Target, a uL14 family ribosomal protein from Candidatus Hodgkinia cicadicola: MILPRSVVKVIDNSGIKFIRCIKITGSTNKRWAKYGELIKASAIVVYPRSKIKQGSVVNALIIRCIKPFNRTLGYIKFNENSVIILSDKLEPIGTRIFGPVLRELKVTNQNIFSLINDVV

Starting design, a 91-residue minibinder: GGPPYQALARMAPEVRRDYAEDLRDVVKANPGASLRELRRAYGRENPDLRLLLFGDPNVELSPDDPRLRAWFMALMNSPEYREVAAEDEHQ

Computed backbone of the complex, before any changes:
Amino acid sequence: MILPRSVVKVIDNSGIKFIRCIKITGSTNKRWAKYGELIKASAIVVYPRSKIKQGSVVNALIIRCIKPFNRTLGYIKFNENSVIILSDKLEPIGTRIFGPVLRELKVTNQNIFSLINDVV
Amino acid sequence: GGPPYQALARMAPEVRRDYAEDLRDVVKANPGASLRELRRAYGRENPDLRLLLFGDPNVELSPDDPRLRAWFMALMNSPEYREVAAEDEHQ
């Protein structure tokens, strides 16, 4: 799960390397975010050629969590929390997601369908 | 990235306020603490400063480090910090 002030790795080719969560998008009572949920964040580390500047506010979609994802026949556990970056219109800024993505996210988040190369 | 005070100045106002709220929380939690003690506590509450200021998640943040001192001073003198500190006093 991702909380405000969490530092999260970016796993797309948007030009951002790390973000810090500012707040969870949605209900005012929500104190954490999980797979497939949106956060508002700051870009804390960017790549040198990035069009996105360090210190910018961005929207991010959670792709991986350290907390296990339960399935009928066991669970899937990632070694990291990670996100991809979305525009103000909630469309992906990058063109691909690096590494595996949960099948369930592909179904619930159709806007990232074309970026997915590997499904688990 | 660049010098700490320039890095803070380049950030969006909402981002500066987010860091300022962290500083206010640290000050409230440490009544009577010296600036050095506050810098140490702030570094512990904001481990992302290792990435932001040094590009290295494994560096130890010393309260005496020049980049942390510069960041801390820039934040304390920022309009965003004055705003959040004033809001707290009126509660």

The site lay mainly on the target's strands, with basic residues (Arg5, Arg20, Lys40) beside nonpolar ones (Val7, Phe18, Ile44). The binder met the former with carboxylates, mostly from helix 2, and the latter with helix 4, while binder Ala12 formed a backbone hydrogen bond with target Gly55. All structures and binding outcomes here were computed, not measured. Mutated positions always belong to the binder.

The first mutant, with glutamine in place of Ala7 and phenylalanine in place of Asp22, was predicted to bind more tightly than the starting design and became the incumbent. Phe22 lay against target Arg5 but gave up the salt bridges to Arg5 and Arg20, and Gln7, like alanine, only grazed target Gln54. New packing of binder Asp48 against target Arg20 and Ile44 may have compensated.

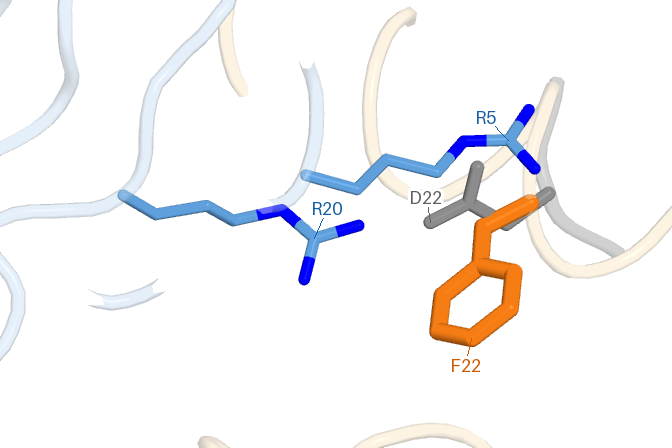
Phenylalanine in place of Asp22 near target Arg5 and Arg20, with the old side chain gray, the new orange and target residues blue. Throughout, dashed lines are the polar contacts of just the one model drawn; the description keeps to bonds found in a majority of the models.

Isoleucine in place of both Val15 and Tyr19, with asparagine in place of Asp48, greatly destabilized the modelled complex. No reliable pose emerged. Losing Asp48's charge and Tyr19's ring, both against target Arg20, was a plausible cause.

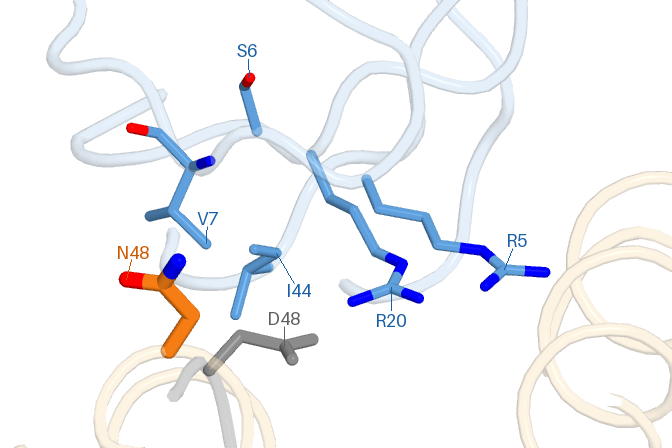
Asparagine in place of Asp48, overlaid on the earlier pose near target Val7, Arg20 and Ile44.

With glutamine in place of Asp18, aspartate in place of Phe22 and histidine in place of Asn46, predicted engagement intensified greatly, giving a new incumbent. Gln18 traded a salt bridge to target Arg20 for packing on Arg5 and a hydrogen bond to the Cys21 backbone, for which an amide can act as donor. Asp22 again bridged both arginines, whereas His46 lost asparagine's hydrogen bond to Arg20. The gain could not be assigned to one mutation.

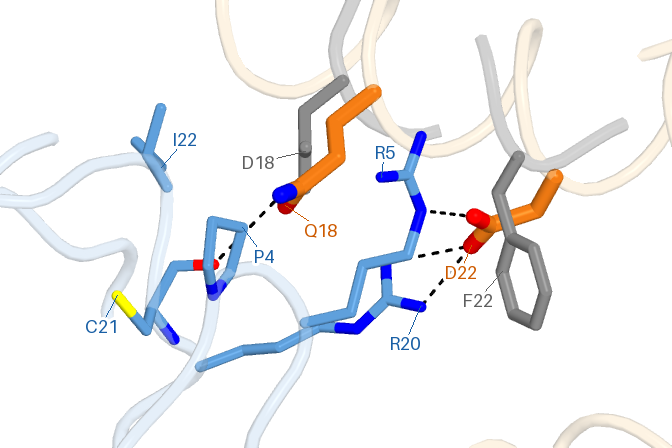
Glutamine in place of Asp18 and aspartate in place of Phe22, near target Arg5, Arg20, Cys21 and Ile22.

A mutant with glycine in place of Pro4, phenylalanine in place of Leu8 and serine in place of Gly55 was predicted to bind about as tightly as the incumbent, which was retained. Positions 4 and 8 had no lasting target contact, and serine, like glycine, only brushed target Val45.

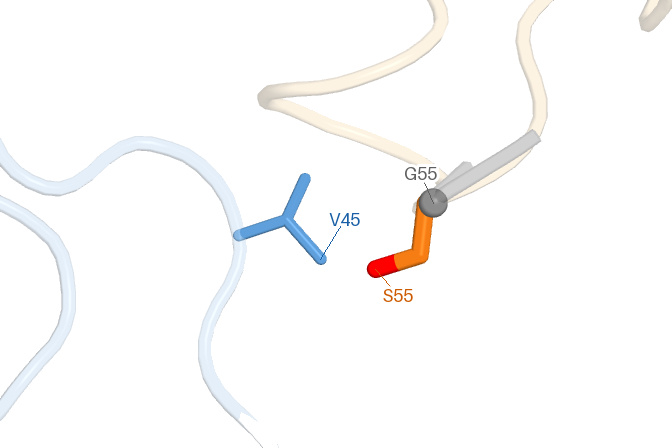
Serine in place of binder Gly55, near target Val45.

Leucine in place of Ala9, methionine in place of Arg39 and serine in place of Gly55 left computed stability essentially unchanged and were not adopted. None of the new residues held a contact with the target.

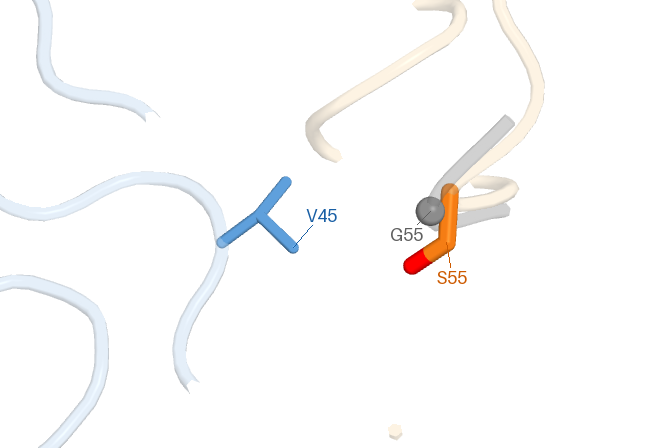
Target Val45 and serine in place of binder Gly55.

With glutamate in place of Gln7, leucine in place of Gln18 and glutamine in place of Glu21, predicted engagement faded sharply. Position 7 lost the hydrogen bond it had by then formed with target Gln54, Leu18's hydrocarbon side chain could not bond to target Cys21, and neutral Gln21 forfeited a salt bridge to target Arg5. Binder Ala12's backbone bond also disappeared, so polar pairing suffered across the site.

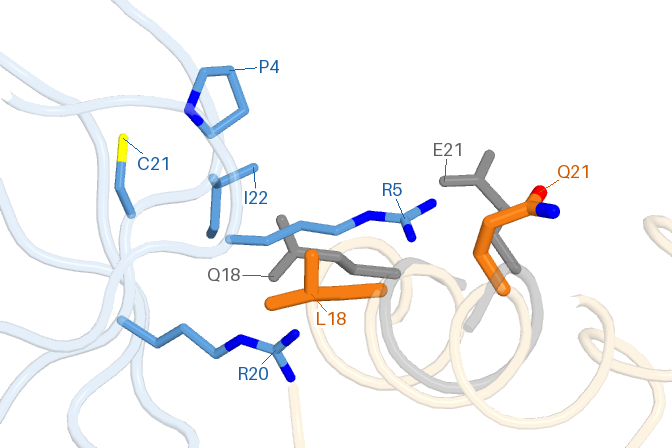
Leucine in place of Gln18 and glutamine in place of Glu21, near target Arg5, Arg20 and Cys21.

The mutant carrying methionine in place of Gln7, leucine in place of Met11 and threonine in place of Asp22 was predicted to bind far less tightly, and its placement was uncertain. Threonine could not supply aspartate's salt bridges, though phenylalanine had been tolerated there while Asp18 was present. Altered contacts with target Gln54 and Gly55 may also have mattered.

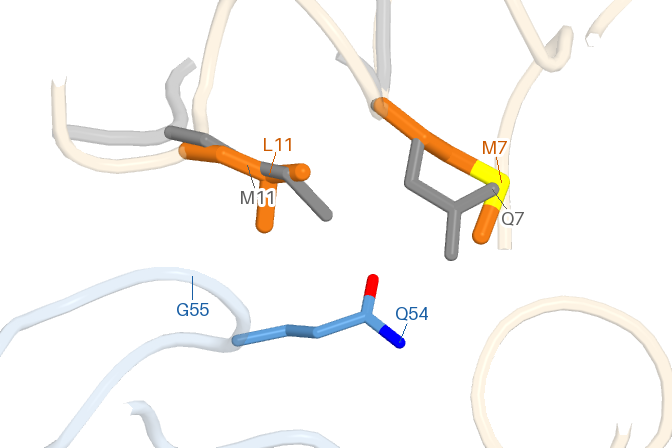
Methionine in place of Gln7 and leucine in place of Met11, overlaid on the earlier pose near target Gln54 and Gly55.

Threonine in place of Val15, valine in place of Leu51 and glutamine in place of Leu52 severely destabilized the predicted complex, leaving no dependable pose. Leu51 had covered target Phe18, Ile44 and Val45. Shortening it while making two other nonpolar residues polar probably weakened hydrophobic packing.

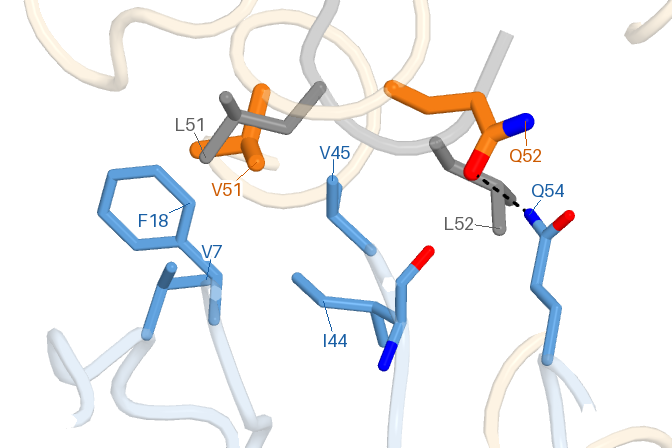
Valine in place of Leu51 and glutamine in place of Leu52, near target Phe18, Ile44 and Gln54.

With serine in place of Gln7, alanine in place of Val15 and arginine in place of Glu21, modelled engagement fell steeply. The binder adopted a different pose, in which Ser7 and Arg21 had no stable contacts and Ala15 had left target Ser42. A positive charge replacing the partner of target Arg5 may have encouraged the shift.

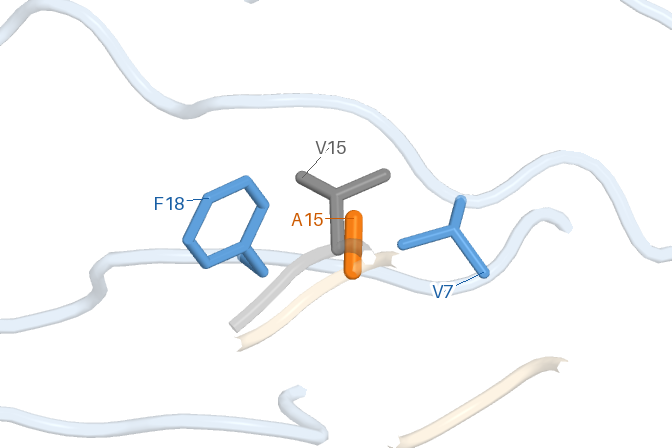
Alanine in place of Val15 near target Val7 and Phe18, with the old binder overlaid on the new pose.

A mutant with glycine in place of Arg10, glutamate in place of Asp25 and serine in place of Gly55 was predicted to bind more tightly and became the incumbent. Ser55 now packed against target Val45, while positions 10 and 25 made no lasting contact before or after. Serine had brought no gain in two earlier combinations, so it could not be credited alone.

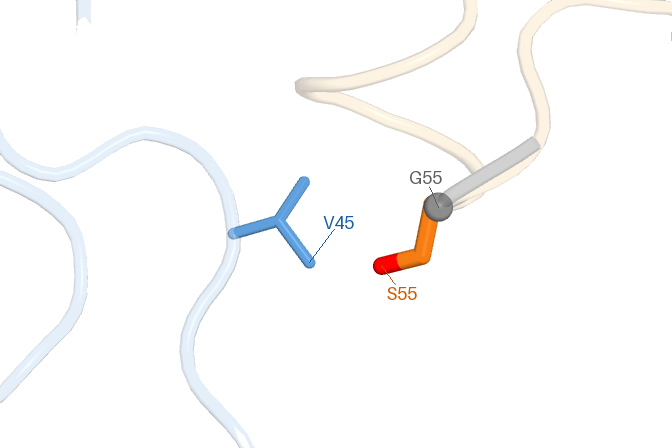
Serine in place of binder Gly55, shown with target Val45.

Tyrosine in place of Gln18 and tryptophan in place of Asp22 strongly destabilized the computed complex. No credible pose was found. The bulky rings removed the amide that bonded to target Cys21 and the charge that paired with Arg5 and Arg20, and may have crowded the site.

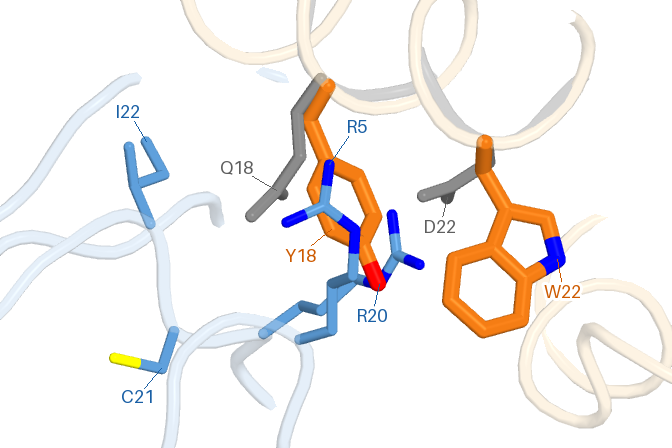
Tyrosine in place of Gln18 and tryptophan in place of Asp22, overlaid on the earlier pose near target Arg5, Arg20 and Cys21.

With isoleucine in place of Gln18 and lysine in place of Asp22, predicted engagement dropped markedly, without a well-defined pose. The same polar groups were lost, and lysine would be expected to repel the target arginines.

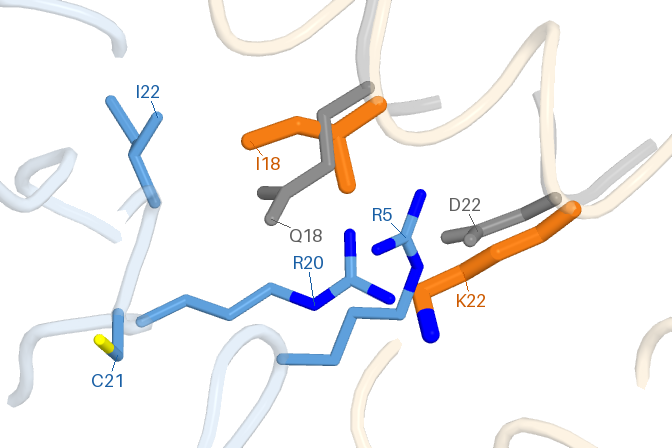
Isoleucine in place of Gln18 and lysine in place of Asp22, overlaid on the earlier pose near target Arg5, Arg20 and Cys21.

The mutant with serine in place of Gln7, glutamate in place of Leu51 and phenylalanine in place of Trp71 was predicted to bind far more weakly and could not be placed reliably. Gln7 had only grazed the target in this incumbent and Trp71 had no regular contact, so a charge against nonpolar target Phe18 and Val45 was the likeliest cause.

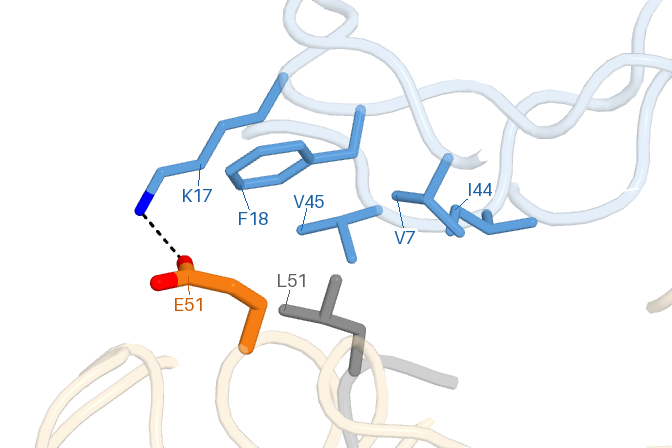
Glutamate in place of Leu51, near target Phe18, Ile44 and Val45.

Tyrosine in place of Gln18, threonine in place of Tyr19 and glutamine in place of Leu51 greatly destabilized the modelled complex, whose geometry was unresolved. The mutations plausibly disturbed the bond to target Cys21, the ring against Arg20 and the nonpolar contact with Phe18 together.

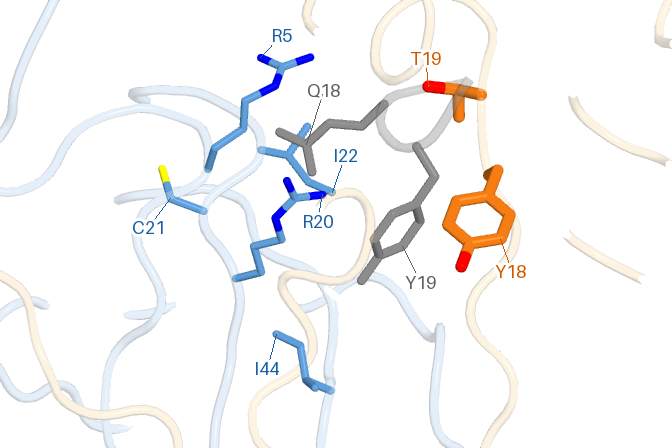
Tyrosine in place of Gln18 and threonine in place of Tyr19, overlaid on the earlier pose near target Arg20, Cys21 and Ile22.

With aspartate in place of Glu14, leucine in place of Val15 and arginine in place of Leu51, predicted engagement faded severely, and no pose was trustworthy. The shorter acid may have fallen short of target Lys40, leucine added bulk at Ser42, and arginine brought charge to the nonpolar patch.

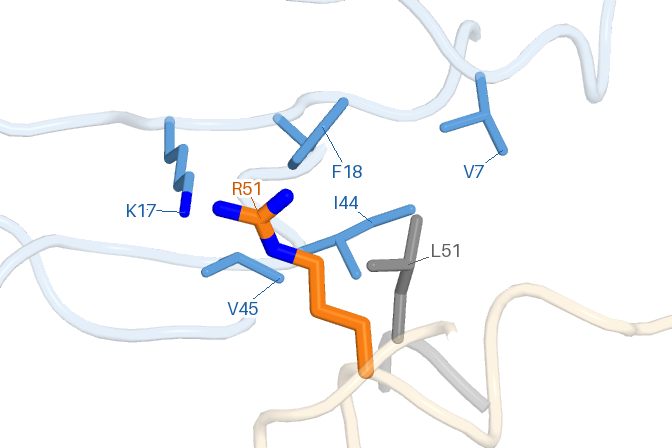
Arginine in place of Leu51, overlaid on the earlier pose near target Lys17, Phe18 and Val45.

A mutant with histidine in place of Leu51 and glycine in place of Ser55 was predicted to bind less tightly than the incumbent. His51 packed against target Val7, Phe18 and Ile44, but neither new residue packed on Val45. That loss and the ring's greater polarity may explain the decline.

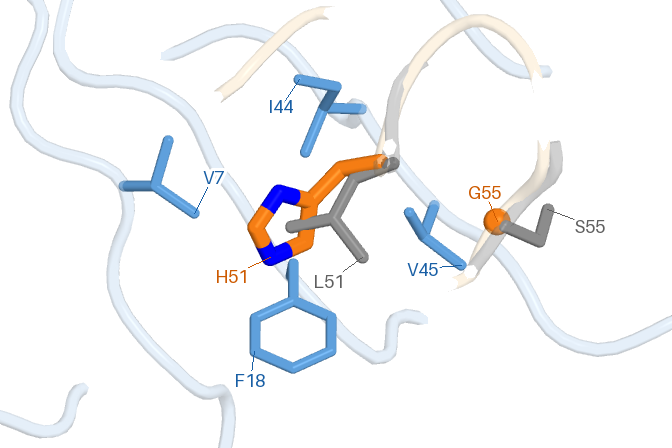
Histidine in place of Leu51 and glycine in place of Ser55, near target Val7, Phe18, Ile44 and Val45.

Phenylalanine in place of Gln7, glutamine in place of Met11 and isoleucine in place of Glu14 heavily destabilized the predicted complex, which had no settled pose. Isoleucine could not form the salt bridge to target Lys40, and glutamine may have packed less well than methionine on target Gln54 and Gly55.

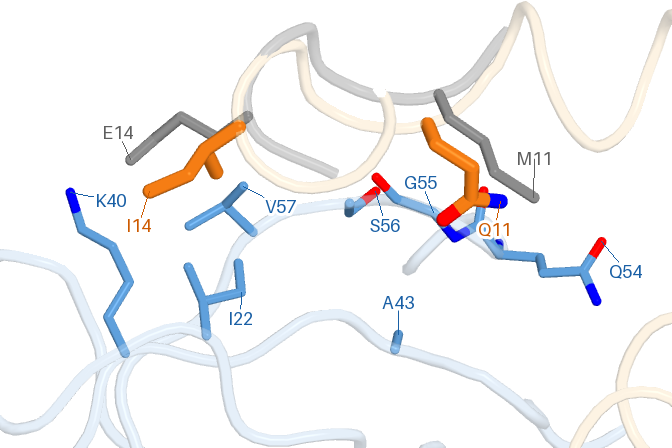
Glutamine in place of Met11 and isoleucine in place of Glu14, overlaid on the earlier pose near target Lys40, Gln54 and Gly55.

With glutamate in place of Asp48 and valine in place of Leu52, computed engagement weakened greatly. Glu48 kept the salt bridge to target Arg20 and Val52 kept its contacts with target Ile44 and Gln54, but binder Tyr19 no longer packed on Arg20. The longer acid may have displaced it, although the contacts did not fully explain so large a loss.

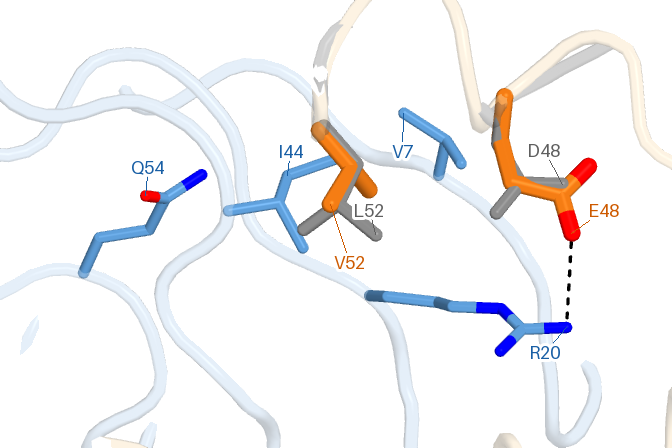
Glutamate in place of Asp48 and valine in place of Leu52, near target Arg20, Ile44 and Gln54.

The best design was the tenth mutant, which had accumulated Gln7, Gly10, Gln18, Glu25, His46 and Ser55. Its interface was modelled with confidence, and it was predicted to bind far more tightly than the starting design.

Final sequence: GGPPYQQLAGMAPEVRRQYAEDLREVVKANPGASLRELRRAYGREHPDLRLLLFSDPNVELSPDDPRLRAWFMALMNSPEYREVAAEDEHQ

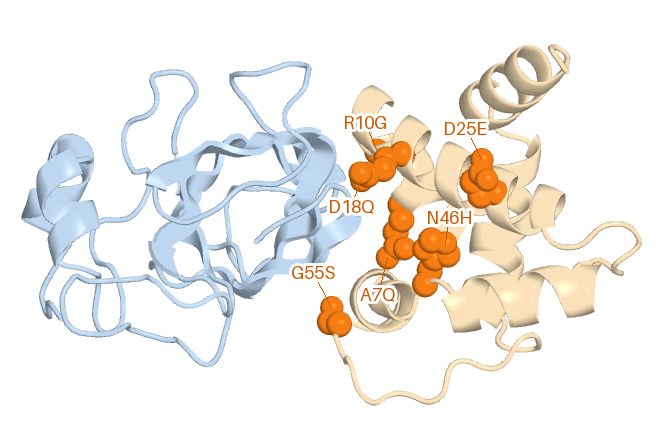
The final complex, with the target pale blue, the binder pale orange and side chains that differ from the start as orange spheres.

Because mutations were combined, preferences at single positions remained inferences. The predictions favored binder acids facing the target's basic residues: Glu14 at Lys40, Glu21 at Arg5, Asp22 between Arg5 and Arg20, and the short Asp48 at Arg20, with Tyr19 packed alongside. They also favored an amide at binder position 18 to bond with the target's Cys21 backbone.

Elsewhere, the preferred contacts were binder Leu51 and Leu52 over target Phe18, Val45 and Ile44, binder Val15 at target Ser42, and binder Met11 and Ala12 at target Gly55, with a possible contribution from binder Ser55 at target Val45. The predictions argued against positive charge facing the arginines, hydrophobic or aromatic residues at binder position 18, and shorter, polar or charged replacements for Leu51.